The target is the SCP2 sterol-binding domain-containing protein from Acidithiobacillus.

Target sequence: MERFLSIPWMEAYAAHCSADEALAAALKGFNASIEYGWLDTDYPNVYLTLVNGLPHGVTETLPKKAQLRVHASRETWMRIHQRELSGKKAFLTQQLQFRGSMLTLLKYMDPFNATFRRMGDIPANF

Starting minibinder: MSEFVREILPKLKELVREIQENNGSEEANSAVFRYFFEILNLPPEEKEEALEALEELAEDPEHGEILRELIKHVR

A model of the two together, with the target as the first chain:
Amino acid sequence: MERFLSIPWMEAYAAHCSADEALAAALKGFNASIEYGWLDTDYPNVYLTLVNGLPHGVTETLPKKAQLRVHASRETWMRIHQRELSGKKAFLTQQLQFRGSMLTLLKYMDPFNATFRRMGDIPANF
Amino acid sequence: MSEFVREILPKLKELVREIQENNGSEEANSAVFRYFFEILNLPPEEKEEALEALEELAEDPEHGEILRELIKHVR
């Protein structure tokens, strides 16, 4: 069982999401590096690069340009992983902090919400 | 005219314009999310009035793109 948002955890999570054909189709056209991070925990950020919605790398090294950034407290990430809190609701209540294009987030809100729900499919330590 | 239309809609219009022109700040993005949450929690009659006003504003090609996306998520 890997730590939440570690490289091996994120690799398993990204592979899991990309195997869902409907989700992959909904993310077509999305090209960005996403920074996943922590508000109150001393863990490194992890970066997932998507090209046409498909995973093209996971690193802890900052890409030249991380276009989207999502950060939460340890407790918020645990609630999302346990599906006690949806990603969409977490954004709306400011428990997930977002930086990046608002238009991009809104356009892809439904598939992003689905990816957050899928986090609970991959076991994690916090 | 509801309190939402009088008080909040003009503020939302200005924030959306700022975000579309300048990519927005973290503060502006947060404010848009707060208004989005308020719309989702309106009573049905007030929500319908809010949506009609938002749809009218969204016809503006300069300010409408974010509003059109927002409407999709509150209807």

Every structure and binding effect we discuss is computed, and none is measured.

## Mutant 1

We begin with R17E/F37Y, which is computed to be favorable. Binder position 17, in helix 1, has no lasting target contact either way. In helix 2, Tyr37 lies against target Leu92 and Thr93, as phenylalanine does. Its hydroxyl may suit this partly polar patch, but the contacts don't explain the gain. Both replacements enter the template, our best design so far and the basis for the next mutant.

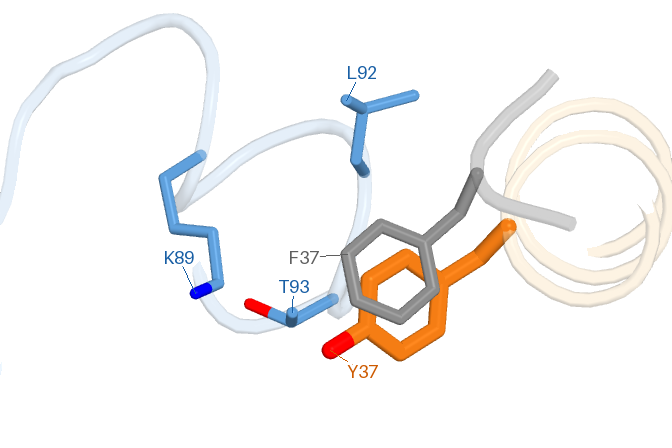
F37Y beside target Lys89, Leu92 and Thr93, with the old side chain gray, the new one orange and target residues blue. In every panel, a dashed line is a polar contact in that particular model; the discussion ignores those that don't recur across predictions.

## Mutant 2

N23Q/E26K/L70F/H73R is predicted to destabilize the complex severely. No reliable binding arrangement emerges, so we reason from the template. There, loop residue Asn23 grazes target Gly100, Glu26 pairs with target Arg69, and Leu70 and His73 in helix 4 engage target Leu106. Putting lysine near an arginine could be costly, though any of the replacements might contribute. The template stands.

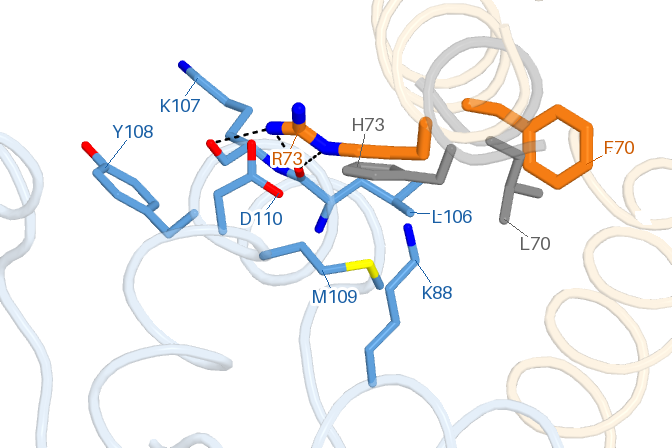
H73R and L70F near target Leu106 and Met109.

## Mutant 3

With F33L/F36L, the modelled interface improves. Both sites lie in the binder's helix 2. Leu33 gives up target Phe91 and Met109 but retains Leu92, Met102 and Leu105, while Leu36 reaches target Leu92, which Phe36 does not steadily touch. Binder His73 also gains a hydrogen bond to target Lys88. Smaller side chains perhaps seat the helix better on this hydrophobic surface. We carry both forward.

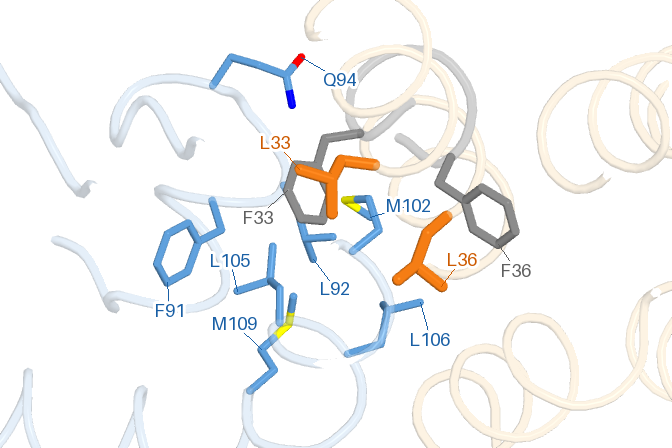
F33L and F36L with target Phe91, Leu92, Met102 and Leu105.

## Mutant 4

Y37V/L70Y is expected to be a much weaker binder. Tyr70 meets target Leu106 more fully than leucine does, but the short Val37 loses target Thr93. Binder Val32 also parts from target Met102, and binder Leu33 from target Leu92 and Leu105. One closer contact apparently cannot pay for looser packing along helix 2.

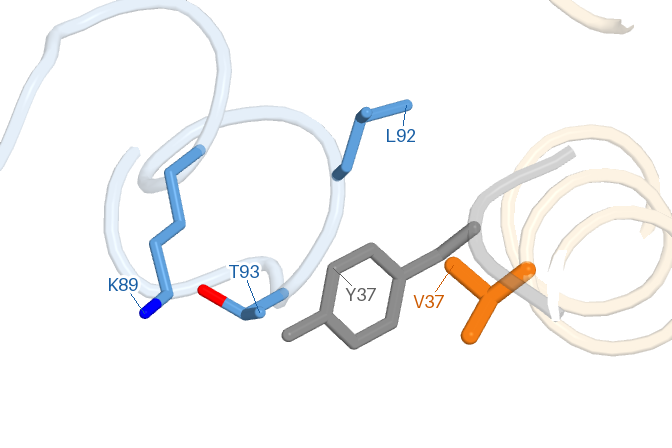
Y37V opposite target Lys89, Leu92 and Thr93.

## Mutant 5

E26D/G64N/L70I is predicted to stabilize the complex. Asp26 preserves the salt bridge that Glu26 makes to target Arg99 in the current template, and adds packing against it, so the shorter acid may fit more snugly. Binder loop position 64 stays off the target, and Ile70, like leucine, only brushes target Leu106. All three join the template, with the credit unresolved.

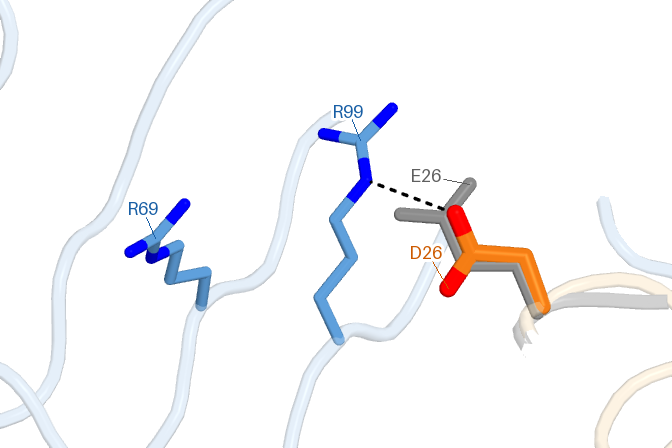
E26D with target Arg69 and Arg99.

## Mutant 6

For I19F/H73Y, the modelled interaction gets far weaker. Position 19, in helix 1, touches target Met102 with either side chain. Tyr73 rests against target Lys88 and Met109 but lacks histidine's hydrogen bonds to Lys88 and the Leu106 backbone. Binder Leu33 also loses target Leu92 and Leu105, suggesting that the larger rings disturb the fit beyond their own sites.

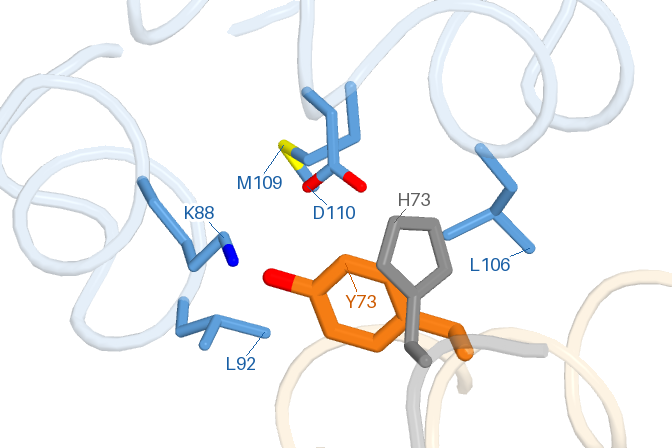
H73Y among target Lys88, Leu106 and Met109.

## Mutant 7

Next comes L36D/Y37M, computed to be highly unfavorable. The binder cannot be placed with confidence. In the template, both positions cover target Leu92, and Tyr37 also reaches target Lys89 and Thr93. Burying aspartate against leucine would strip water from a charge without offering it a partner, which is one plausible cause.

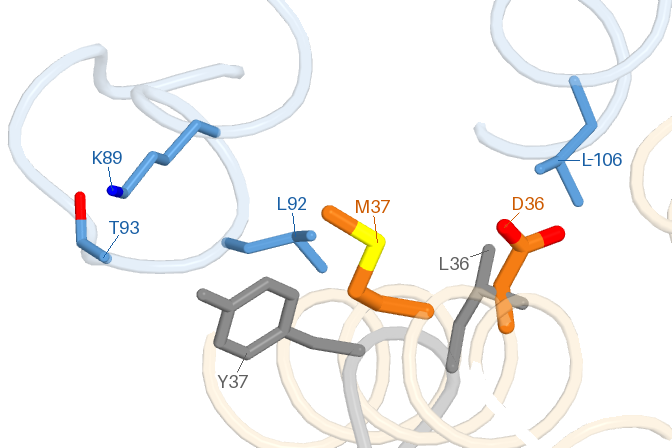
Y37M and L36D near target Lys89, Leu92 and Thr93.

## Mutant 8

Under S30Y/E65T/H73W, the modelled interface deteriorates sharply. Tyr30 keeps target Gln94 and adds a hydrogen bond to the target's Phe98 backbone. Trp73 touches more of the target and retains the bond to its Leu106 backbone, but loses the one to Lys88. Thr65, in helix 4, largely withdraws from target Leu103. Notice that added contacts need not mean a better prediction.

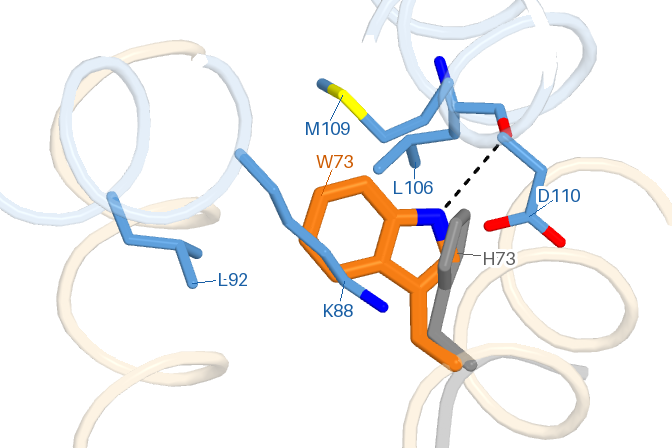
H73W with target Lys88, Leu92, Leu106 and Met109.

## Mutant 9

N29D/L36M/E69D is expected to be a weaker binder. Asp29 stays against target Met102, now placing a charge beside that nonpolar side chain. Met36 adds target Leu106 to its Leu92 contact. In helix 4, Asp69 keeps target Leu106 but loses Lys107, probably for lack of reach. A new salt bridge from binder Lys72 to target Asp110 does not rescue the mutant.

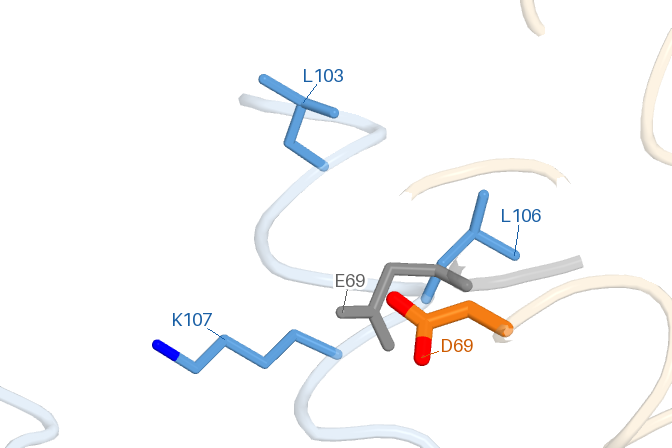
E69D beside target Leu103, Leu106 and Lys107.

## Mutant 10

L40V/E69R/H73M is predicted to destabilize the complex greatly. Binder position 40 remains at the fringe of target Leu92. Arg69 keeps glutamate's neighbors but brings a positive charge close to target Lys107, while Met73 forfeits both of histidine's hydrogen bonds. Repulsion and lost polar anchoring may each play a part.

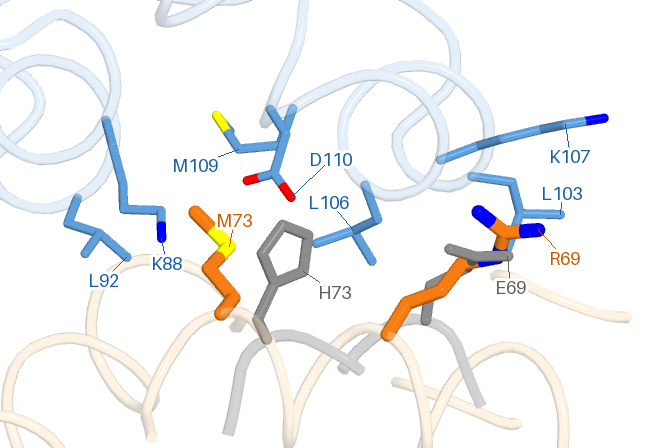
H73M and E69R with target Lys88, Leu106 and Lys107.

## Mutant 11

With D26N/E69D, the modelled interaction gets much weaker. Neutral Asn26 loses the salt bridge to target Arg99, and Asp69 again falls short of target Lys107. Binder His73 also drops its bond to target Lys88. Since asparagine is about the size of aspartate, the missing charge is a reasonable suspect.

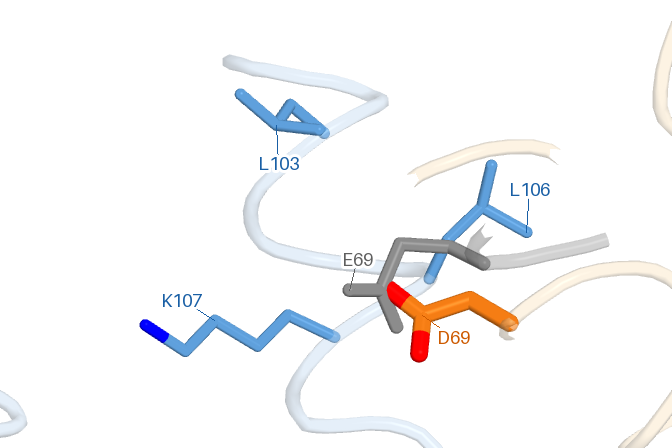
E69D near target Leu106 and Lys107.

## Mutant 12

N29F/L40I/E69D is computed to be strongly unfavorable. Here the binder docks differently: on the target, its position 29 moves from Met102 to Lys89 and Leu92, position 40 from the edge of Leu92 to Met102, and position 69 from Leu106 and Lys107 to Thr93. The other Asp69 mutants show no such shift, so bulky Phe29 may be involved.

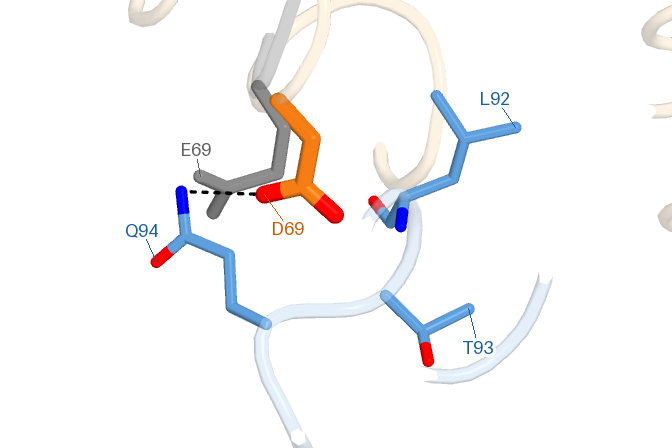
E69D with target Leu92, Thr93 and Gln94, the old binder superimposed on the new pose.

## Mutant 13

The modelled interface deteriorates with D26P/Y35R/P61F. Binder positions 35 and 61 make no persistent target contact before or after. Pro26 still touches target Arg99 but cannot form a salt bridge, and binder His73 loses its bond to target Lys88. This again suggests that an acid is useful at position 26.

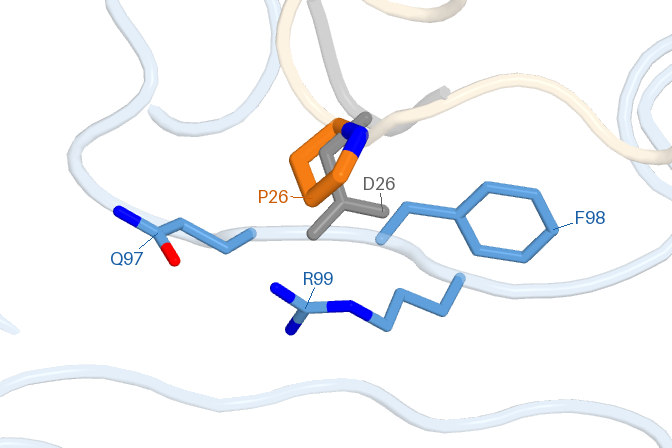
D26P near target Gln97, Phe98 and Arg99, the old binder superimposed on the new pose.

## Mutant 14

Y37N/E69D is predicted to destabilize the complex. Asn37 holds only target Leu92, giving up Lys89 and Thr93, and Asp69 loses target Lys107. Both side chains appear too short to span their patches, and a new hydrogen bond from binder Asn23 to target Ser101 does not compensate.

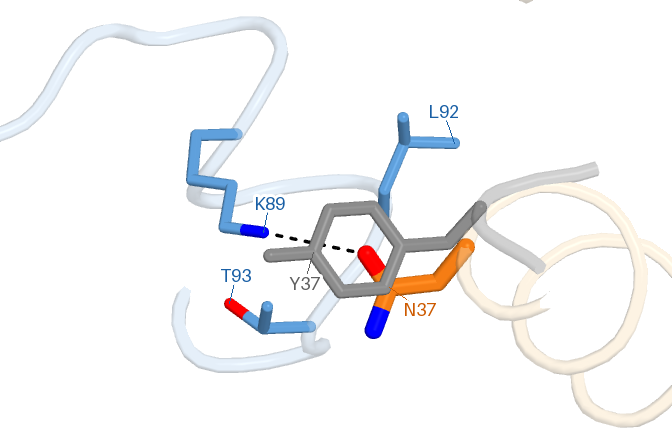
Y37N facing target Lys89, Leu92 and Thr93.

## Mutant 15

S30R/E38L/E59K/P61M is expected to be a stronger binder. Arg30 lies against target Gln94, as serine does, and binder Ile66 regains a contact with target Met102. The other replacements, in helix 2, helix 3 and a loop, have no consistent target partner, so the contacts leave the gain largely unexplained. All four enter the template.

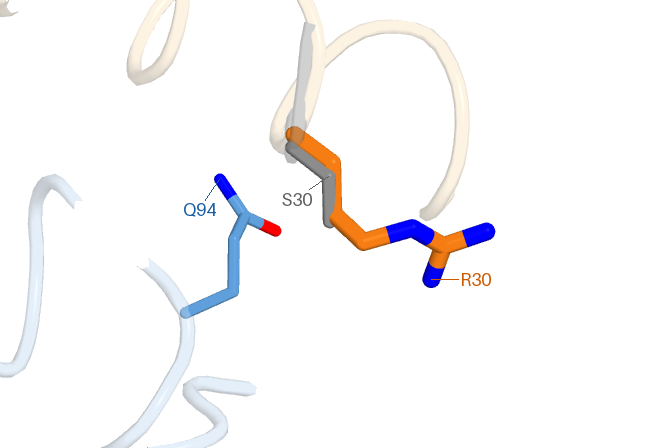
S30R beside target Gln94.

## Mutant 16

R30I/E69R is computed to be very unfavorable. Ile30 retains target Gln94, and Arg69 retains target Leu106 and Lys107. With the partners unchanged, we look to chemistry: arginine again sets like charges side by side, although a nonpolar isoleucine next to glutamine could also cost something.

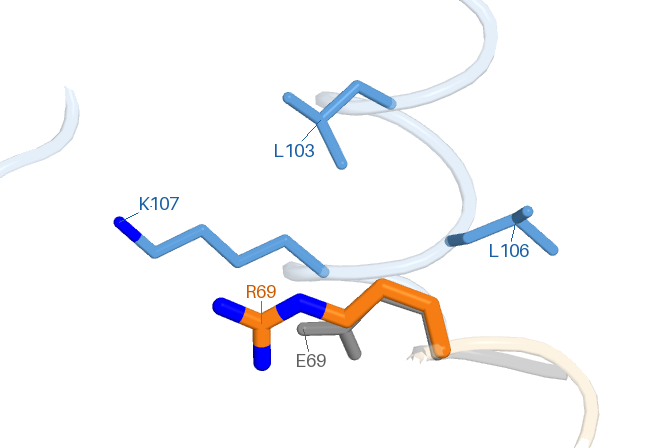
E69R near target Leu103, Leu106 and Lys107.

## Mutant 17

With N29L/R30T/Y37F/H73E, the modelled interaction gets far weaker. There is no dependable structure from which to read new contacts. In the template, the three helix 2 sites cover target Met102, Gln94 and the patch around Leu92. Glutamate at binder position 73 could not donate histidine's hydrogen bond to the target's Leu106 backbone, but we cannot separate that from the other changes.

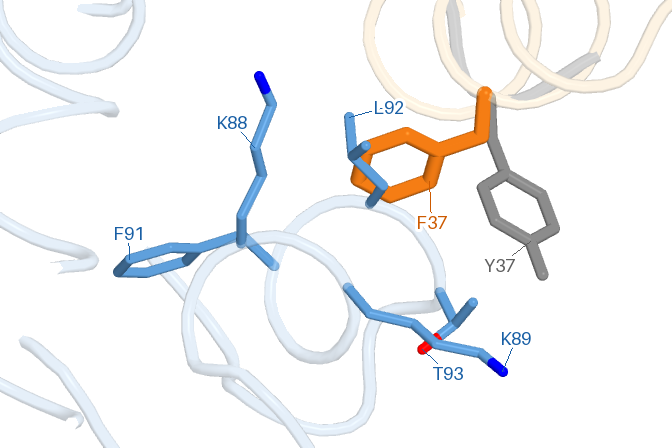
Y37F near target Lys89, Leu92 and Thr93, the mutant superimposed on the template's pose.

## What the target asks of a binder

Our best design overall is mutant 15, which combines R17E/E26D/S30R/F33L/F36L/Y37-forming F37Y with E38L/E59K/P61M/G64N/L70I. Its interface is confidently modelled, and it is expected to be a far stronger binder than the start.

Final sequence: MSEFVREILPKLKELVEEIQENNGSDEANRAVLRYLYLILNLPPEEKEEALEALEELAKDMEHNEILREIIKHVR

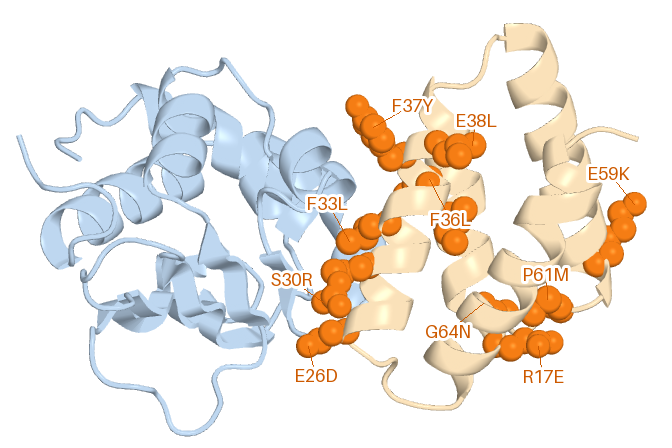
The final complex, with the target pale blue, the binder pale orange and side chains that differ from the start as orange spheres.

Because replacements always come in groups, our lessons are inferences. On binder helix 2, the predictions favor leucines at 33 and 36 and valine at 32, together covering target Leu92, Met102 and Leu105. They favor tyrosine at 37 across target Lys89, Leu92 and Thr93, an acid at 26 for target Arg99, and neutral Asn29 beside target Met102. Arg30 is accommodated at target Gln94.

On helix 4, they favor Glu65 and Ile66 against target Leu103, glutamate at 69 to reach target Lys107, and histidine at 73 to bond with the target's Leu106 backbone. They argue against a charge at 36, a short side chain at 37, losing the acid at 26, aspartate or arginine at 69, and every tested substitute for His73.